User: The target is a bacterial coiled coil domain-containing protein: MSVKEAFVRQTEEQIEEWQAQLDEFNRKLEEAEAQSKAEIENSIAQMEKTLEQALAMQEQVQKASENAWNDMSSATEKAYEQLKKGWEKALSRYE
The starting antibody Fv, VH and VL, is: VH: QVQLQESGPGLVKPSETLSLTCTVSGGRILSHILSWIRQPPGKGLEWIGYIRLREYTKYNPSLKSRVTISVDTSKKQFSLKLSSVTAADTAVYYCARLRISRKHLAADIWGQGTMVTVSS VL: QSALTQPASVSGSPGQSITISCTGTSSDFGDDVYVSWYQQHPGKAPKFMIYDDSKRASGVSNRFSGSKSGNTASLTISGLQAEDEADYYCSSSEGLREVAFGGGTKLTVL

Here is the predicted structure of the unmutated complex.
Amino acid sequence: MSVKEAFVRQTEEQIEEWQAQLDEFNRKLEEAEAQSKAEIENSIAQMEKTLEQALAMQEQVQKASENAWNDMSSATEKAYEQLKKGWEKALSRYE
Amino acid sequence: QVQLQESGPGLVKPSETLSLTCTVSGGRILSHILSWIRQPPGKGLEWIGYIRLREYTKYNPSLKSRVTISVDTSKKQFSLKLSSVTAADTAVYYCARLRISRKHLAADIWGQGTMVTVSS
Amino acid sequence: QSALTQPASVSGSPGQSITISCTGTSSDFGDDVYVSWYQQHPGKAPKFMIYDDSKRASGVSNRFSGSKSGNTASLTISGLQAEDEADYYCSSSEGLREVAFGGGTKLTVL
Repeated sequence: MSVKEAFVRQTEEQIEEWQAQLDEFNRKLEEAEAQSKAEIENSIAQMEKTLEQALAMQEQVQKASENAWNDMSSATEKAYEQLKKGWEKALSRYE
Repeated sequence: QVQLQESGPGLVKPSETLSLTCTVSGGRILSHILSWIRQPPGKGLEWIGYIRLREYTKYNPSLKSRVTISVDTSKKQFSLKLSSVTAADTAVYYCARLRISRKHLAADIWGQGTMVTVSS
Repeated sequence: QSALTQPASVSGSPGQSITISCTGTSSDFGDDVYVSWYQQHPGKAPKFMIYDDSKRASGVSNRFSGSKSGNTASLTISGLQAEDEADYYCSSSEGLREVAFGGGTKLTVL
């Protein structure tokens, strides 16, 4: 498994976990008291944005050749860390 | 409490485009994976495709050249367009929500279905 | 993704247990492939019954159980009742890329 393929697999696993957490937040919104709904909705909106950006990044990485990956990997990994931070912020906003 | 309701014409002429809309109530639309599934009369279920977020679609390879699924967030609707229809496209069309678990998609919420007949 | 194979029909008497099989090829059923099951009464939408091979959806009777071994998933219905008479579909997905349904099994209760 190449370094690029390992990164794609890792990020795919993270995106799946993020979707599962978003499903949980959708259930929380369904059950929430009126005063809590706005906060949960804000978290969901951030999660949607982060997932959309993560899927776009993953698509670009999947299209890249191994040589292109060598040139882009540092910037891509930094972008991924920012997406993780955005996700953690969405979780902590509710917690 | 998420609910799904299909709407659209029940009759479509051969060679034309079948166009259906699913209204999503009781939640946000972009956070869900939303799918179209069909069932010809007396036959089994066939997955057509899904959309997630604004534009990330996957389609059944046998239908991919004729299918477009899109979402309208302001109307809380997502749509199916199936071009160049024939009698073989006569079916009950369902919209559904897919959930992810362990790299697996499962349709945990279904609309009631709408019958579309392709006939002159 | 290839078709999942189900028997066209099965039957049983009230109170008995029956099992409906869903068979894929080894390429359809890898180690990370999970199966879901749906019940469909005539004229109605399918109902979500089982996911992740064996987990029951909310509100589903414990008379319904699922399992998977090798290339075969199974739905078992114990204590068969008249209202269990319906069509049953298995489904799997190839990661998040494709979803496939089995051909369906008609369950007849006497």
All structures and outcomes here are computed predictions, untested by experiment.

Numbering each chain sequentially, the first candidate is I to P at VH position 33, where isoleucine rests against target Q19. Is it worse at binding than the starting baseline?

Reply: Yes, it is predicted to be far worse, and no reliable complex emerges. Proline restricts the backbone and lacks an amide hydrogen, so it may distort the end of CDR-H1.

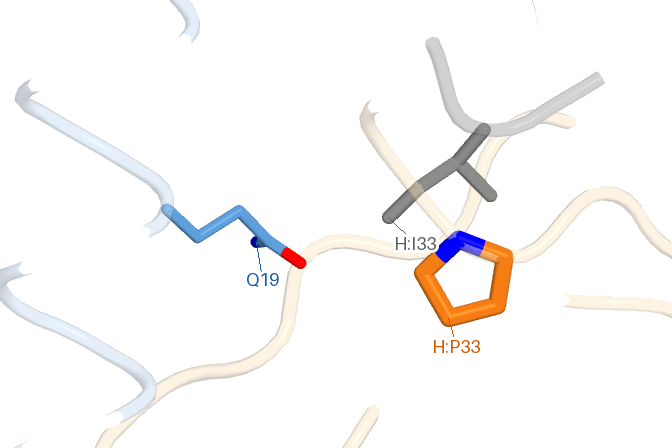
I to P at VH 33 beside target Q19, with the old side chain gray, the new one orange and target residues blue. These views use one predicted model apiece and draw its polar contacts as dashes; the text counts only contacts that most of the models share.

User: What is the expected outcome of R to S at VH 28 with L to N at VH 53? R28 lies against target I44 and A45 and forms a salt bridge with E48; L53 touches target E48, L51 and E52.

Reply: Probably much weaker binding, with no dependable placement. Both replacements remove nonpolar surface that covers the target, but their effects can't be separated.

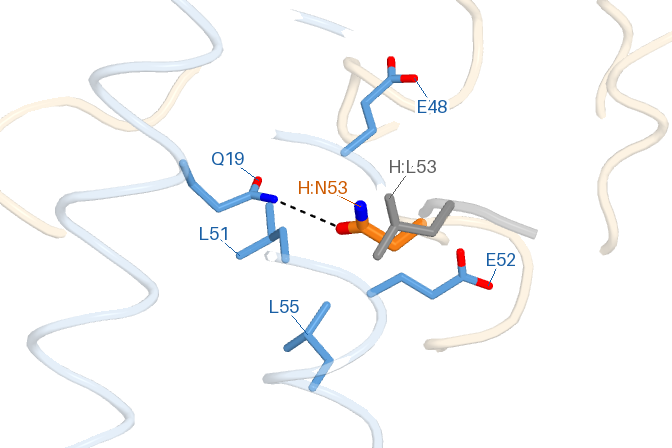
L to N at VH 53, with target Q19, E48, L51, E52 and L55.

User: Take R to N at VH 28 alone, the arginine touching target I44, A45 and E48. Good idea or bad?

Reply: Bad; predicted binding drops. N28 hydrogen-bonds to target E48, but the salt bridge and packing disappear. Asparagine is probably too short to cover the nonpolar patch.

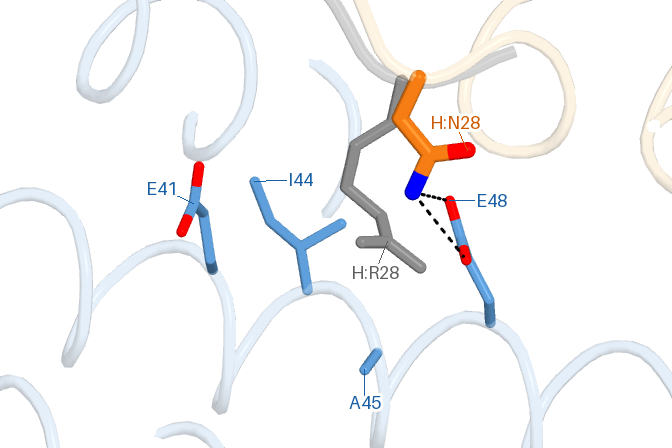
R to N at VH 28, with target E41, I44, A45 and E48.

User: VH S31 touches target L22 and E48, hydrogen-bonds to N26, and makes backbone hydrogen bonds with Q19 and E48. Is S to M at position 31 worse than the baseline?

Reply: Yes, far worse in the prediction, which finds no convincing pose. Methionine has no hydroxyl and is probably too large for this close-fitting polar site.

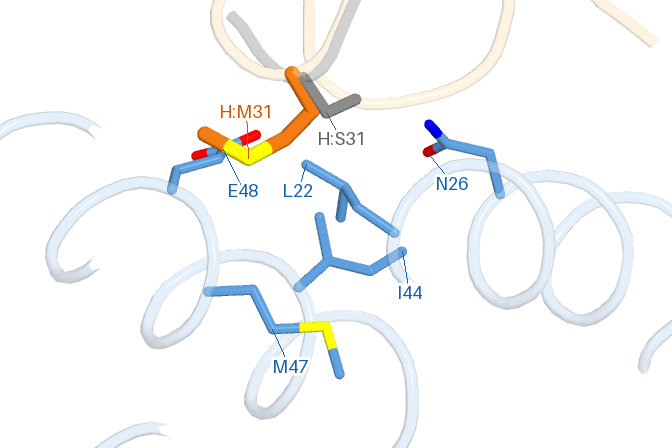
S to M at VH 31, overlaid on the baseline pose, with target L22, N26, I44, M47 and E48.

User: What should I expect from R to Y at VH 28 with K to Q at VH 103? R28 contacts target I44, A45 and E48, while K103 grazes E13 and E16.

Reply: Probably a steep loss of binding; the complex is left uncertain. A rigid ring may fit poorly at 28, or losing two positive charges near glutamates may hurt. Neither replacement is isolated.

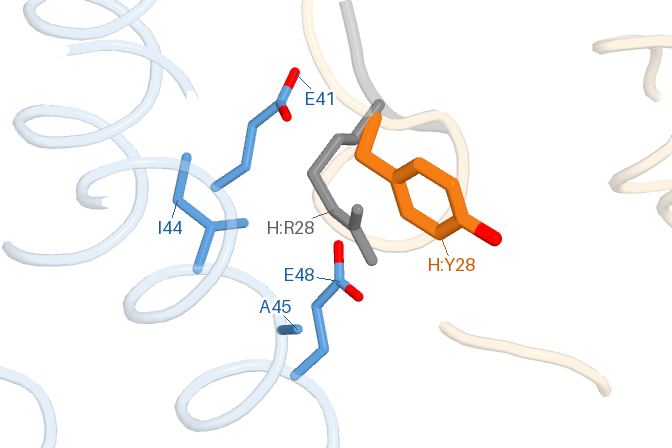
R to Y at VH 28, with target E41, I44, A45 and E48.

User: Is S to N at VH 31 with I to R at VH 100 a good idea? S31 bonds to target Q19, N26 and E48, and I100 leans on Q19.

Reply: No, modelled binding falls sharply, without a trustworthy pose. Both side chains grow near target Q19, so either could crowd the interface.

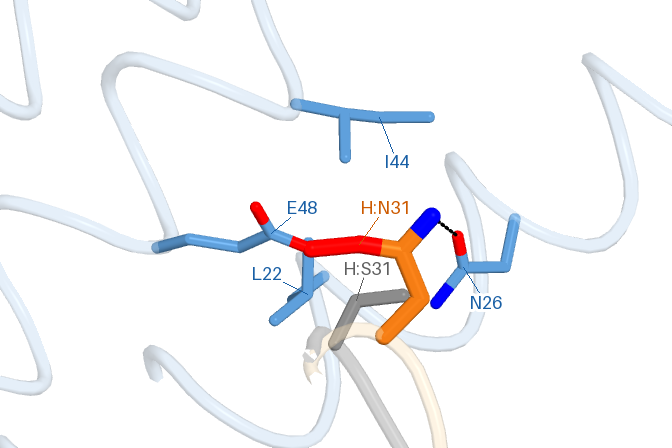
S to N at VH 31, with target L22, N26, I44 and E48.

User: VH L53 sits against target E48, L51 and E52. Does L to F at position 53 bind worse than the baseline?

Reply: No, it is predicted to bind better and becomes the baseline. F53 touches target L51, E52 and L55, and the ring plausibly suits those two leucines. The pose also shifts: VH R28 reaches target L29 and VH S31 gains a hydrogen bond to E48, while VH H32, I33 and R54 lose contacts. The gain may therefore reflect the whole rearrangement.

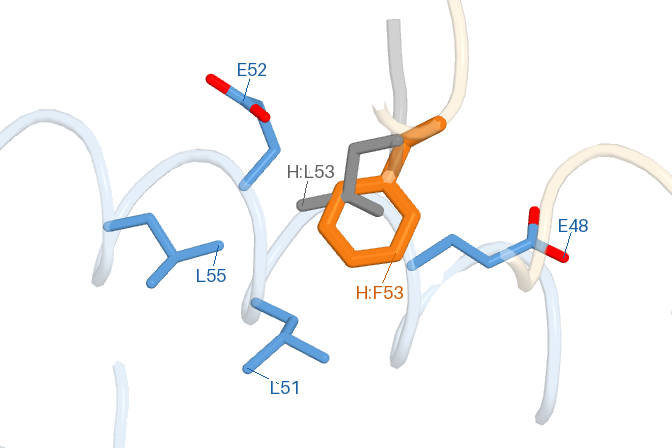
L to F at VH 53, with target E48, L51, E52 and L55.

User: What is expected of R to Y at VH 52 with K to R at VH 103? Here R52 pairs with target E52 and touches L55, and K103 only brushes E12.

Reply: Probably improved binding, so both carry forward. Y52 packs against target Q19 and L55 and hydrogen-bonds to Q19. R103 lies along target R9, E12 and E13, with a salt bridge to E12 and a backbone hydrogen bond to E16. Salt bridges also appear from VH K58 to target E59 and VL D32 to target R9. Arginine's broad charged tip seems to suit the acidic patch despite R9's like charge, though either replacement could drive the gain.

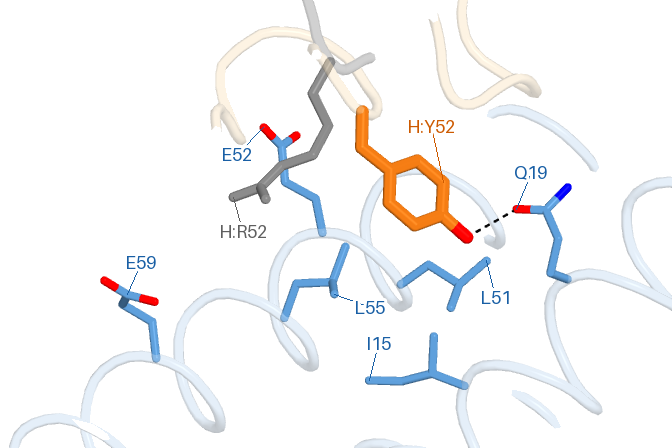
R to Y at VH 52, with target I15, Q19, L51, E52, L55 and E59.

User: VL E98 has no stable contact with the target. Is E to R at position 98 good or bad?

Reply: Neither, really. Predicted binding holds steady and the baseline stays. R98 makes no lasting contact either, and VL L96 slips off target E12. The charge is probably too distant to matter.

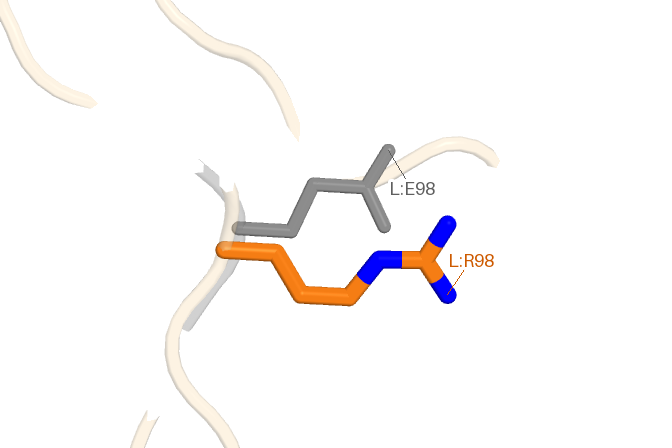
E to R at VL 98, with no target residue near enough to draw.

User: VL G95 just skims target E12. Is G to K at position 95 worse than the baseline?

Reply: No, the prediction is better, and this becomes the baseline. K95 packs against target E12, taking over from VL L96. Added surface and positive charge near a glutamate may help, although no salt bridge appears.

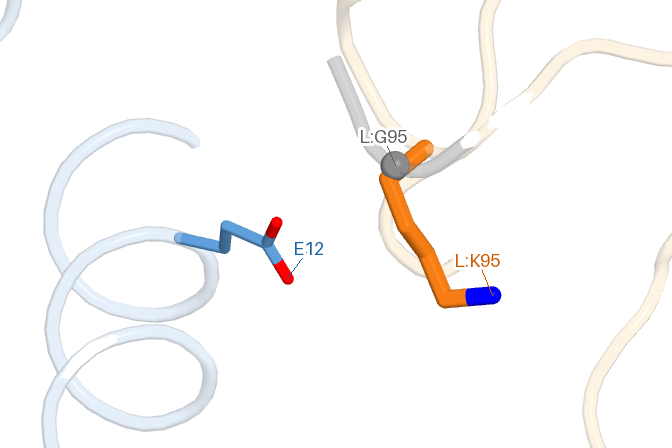
G to K at VL 95, beside target E12.

User: What is the likely outcome of L to I at VH 30 with Y to I at VH 56? L30 hardly reaches target E48, and Y56 covers L55 and E59.

Reply: Much weaker binding is expected. I30 settles against target E48, but I56 leaves E59 and scarcely meets L55. Losing the ring's coverage is a plausible cause, though it isn't tested alone.

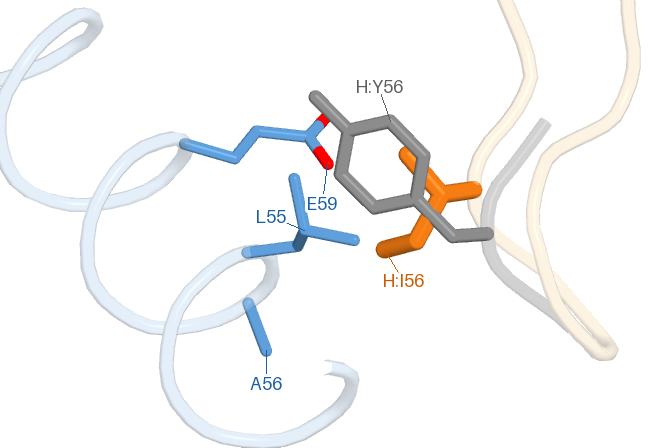
Y to I at VH 56, with target L55, A56 and E59.

User: How about L to P at VH 30 with I to L at VH 100: good or bad? L30 grazes target E48, and I100 rests on E16 and Q19.

Reply: Bad; computed binding drops steeply. Both new residues keep those contacts, yet three others vanish: VH K58 with target E59, VH R102 with E16, and VH R103's packing against R9. Either replacement might subtly reposition the loops.

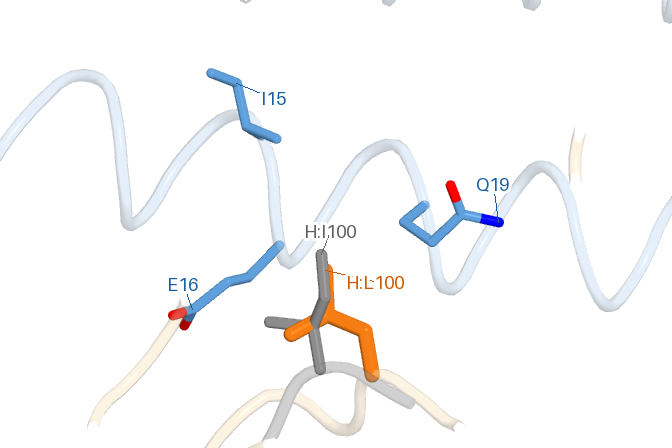
I to L at VH 100, with target I15, E16 and Q19.

User: Is F to L at VH 53 with R to K at VH 103 worse than the baseline? F53 covers target E48, L51, E52 and L55; R103 spans R9, E12, E13 and E16.

Reply: Yes, predicted binding is far worse. L53 misses target L55, and K103 keeps only E16, with a salt bridge. VH S31 and Y52 also lose their hydrogen bonds to target Q19. Lysine's narrower reach may be responsible, but this pair can't establish that.

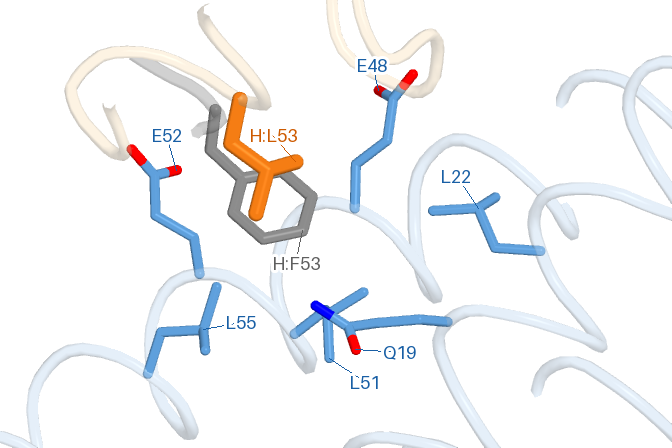
F to L at VH 53, with target Q19, L22, E48, L51, E52 and L55.

User: What do you expect from S to D at VH 31? The serine touches target L22 and bonds to Q19, N26 and E48.

Reply: Probably greatly diminished binding, with no credible pose. Aspartate puts negative charge beside target E48. Since methionine also fares badly, size probably matters too.

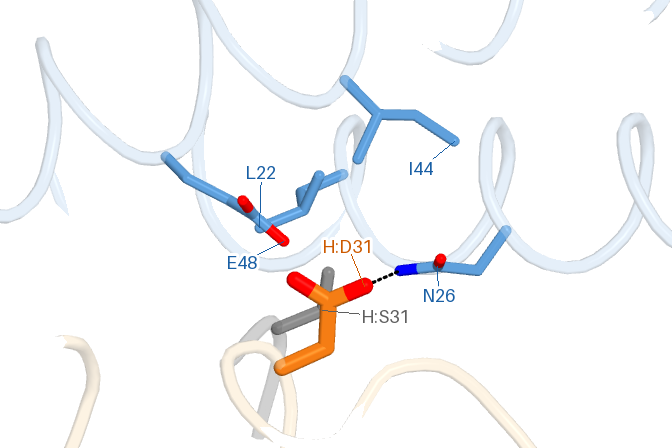
S to D at VH 31, with target L22, N26, I44 and E48.

User: VH I100 lies against target E16 and Q19. Is I to V at position 100 a good idea?

Reply: No, expected binding falls a long way. V100 touches the same residues, so its own contacts don't explain this. The same VH K58, R102 and R103 contacts disappear as in the L100 candidate, suggesting that isoleucine's exact shape positions its neighbours.

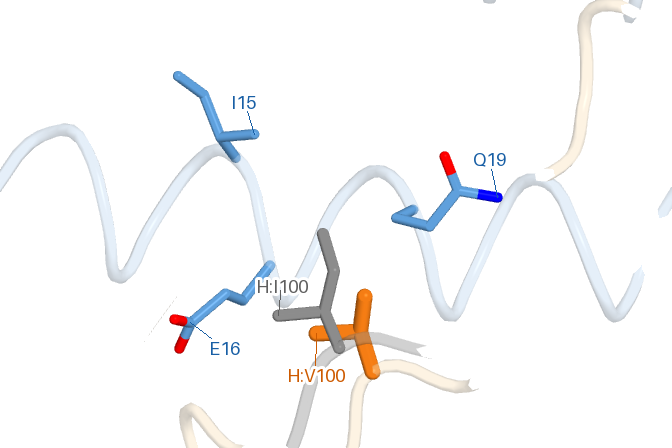
I to V at VH 100, with target I15, E16 and Q19.

User: Does R to Q at VH 28 with F to L at VH 53 bind worse than the baseline? R28 touches target L29 and I44 and pairs with E48; F53 covers E48, L51, E52 and L55.

Reply: No, it is modelled as better, and both join the baseline. Q28 gives up the salt bridge but keeps target L29 and I44 and adds a backbone hydrogen bond with N26. L53 retains target E48, L51 and E52. Backbone hydrogen bonds form from VH G27 to target E30 and VH R54 to E52, and VH Y56 hydrogen-bonds to E59.

Neither replacement earns sole credit, but reach may matter more than charge at 28. Leucine's acceptability here also points to K103 as the likelier cause of the earlier drop.

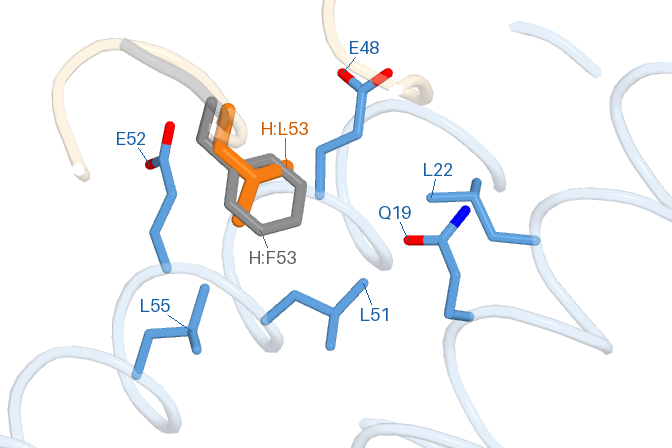
F to L at VH 53, with target Q19, L22, E48, L51, E52 and L55.

User: What is the expected outcome of R to G at VH 103, where arginine spans target R9, E12, E13 and E16?

Reply: Probably far weaker binding. G103 only brushes target E16, and VH Y56 loses its hydrogen bond to E59. A salt bridge from VL D32 to target R9 evidently doesn't compensate. This single replacement supports a major role for the arginine side chain.

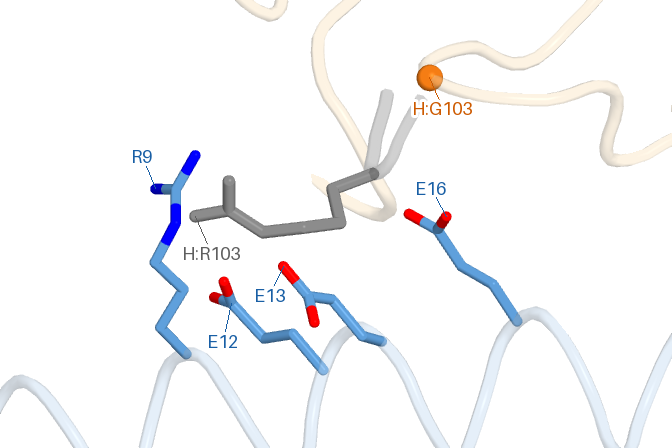
R to G at VH 103, with target R9, E12, E13 and E16.

User: Which design is best overall, and what does this target want?

Reply: The best carries VH Q28, Y52 and R103 and VL K95, with VH 53 back at leucine: VH: QVQLQESGPGLVKPSETLSLTCTVSGGQILSHILSWIRQPPGKGLEWIGYIYLREYTKYNPSLKSRVTISVDTSKKQFSLKLSSVTAADTAVYYCARLRISRRHLAADIWGQGTMVTVSS VL: QSALTQPASVSGSPGQSITISCTGTSSDFGDDVYVSWYQQHPGKAPKFMIYDDSKRASGVSNRFSGSKSGNTASLTISGLQAEDEADYYCSSSEKLREVAFGGGTKLTVL

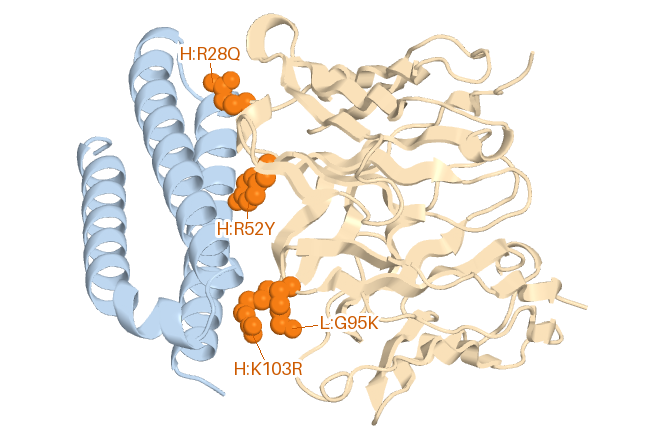
The final complex, target pale blue and binder pale orange, with side chains that differ from the start as orange spheres.

It is predicted to bind far better than the start, with a confidently modelled interface.

The predictions favor a small serine at VH 31, bonding to target Q19, N26 and E48, and isoleucine at VH 100 against E16 and Q19. Around target E12, they favor arginine at VH 103 and lysine at VL 95. Along the target's L51 and L55 surface, they favor tyrosines at VH 52 and 56, which combine packing with hydrogen bonds, and leucine or phenylalanine at VH 53, depending on context. VH 28 appears to need a long, flexible side chain such as glutamine that reaches target L29 and I44.

They argue against bulk or negative charge at VH 31, proline at VH 33, short residues at VH 28, even conservative changes at VH 100, and removing the arginine at VH 103. Positive charge added out of the target's reach, as at VL 98, brings no predicted gain.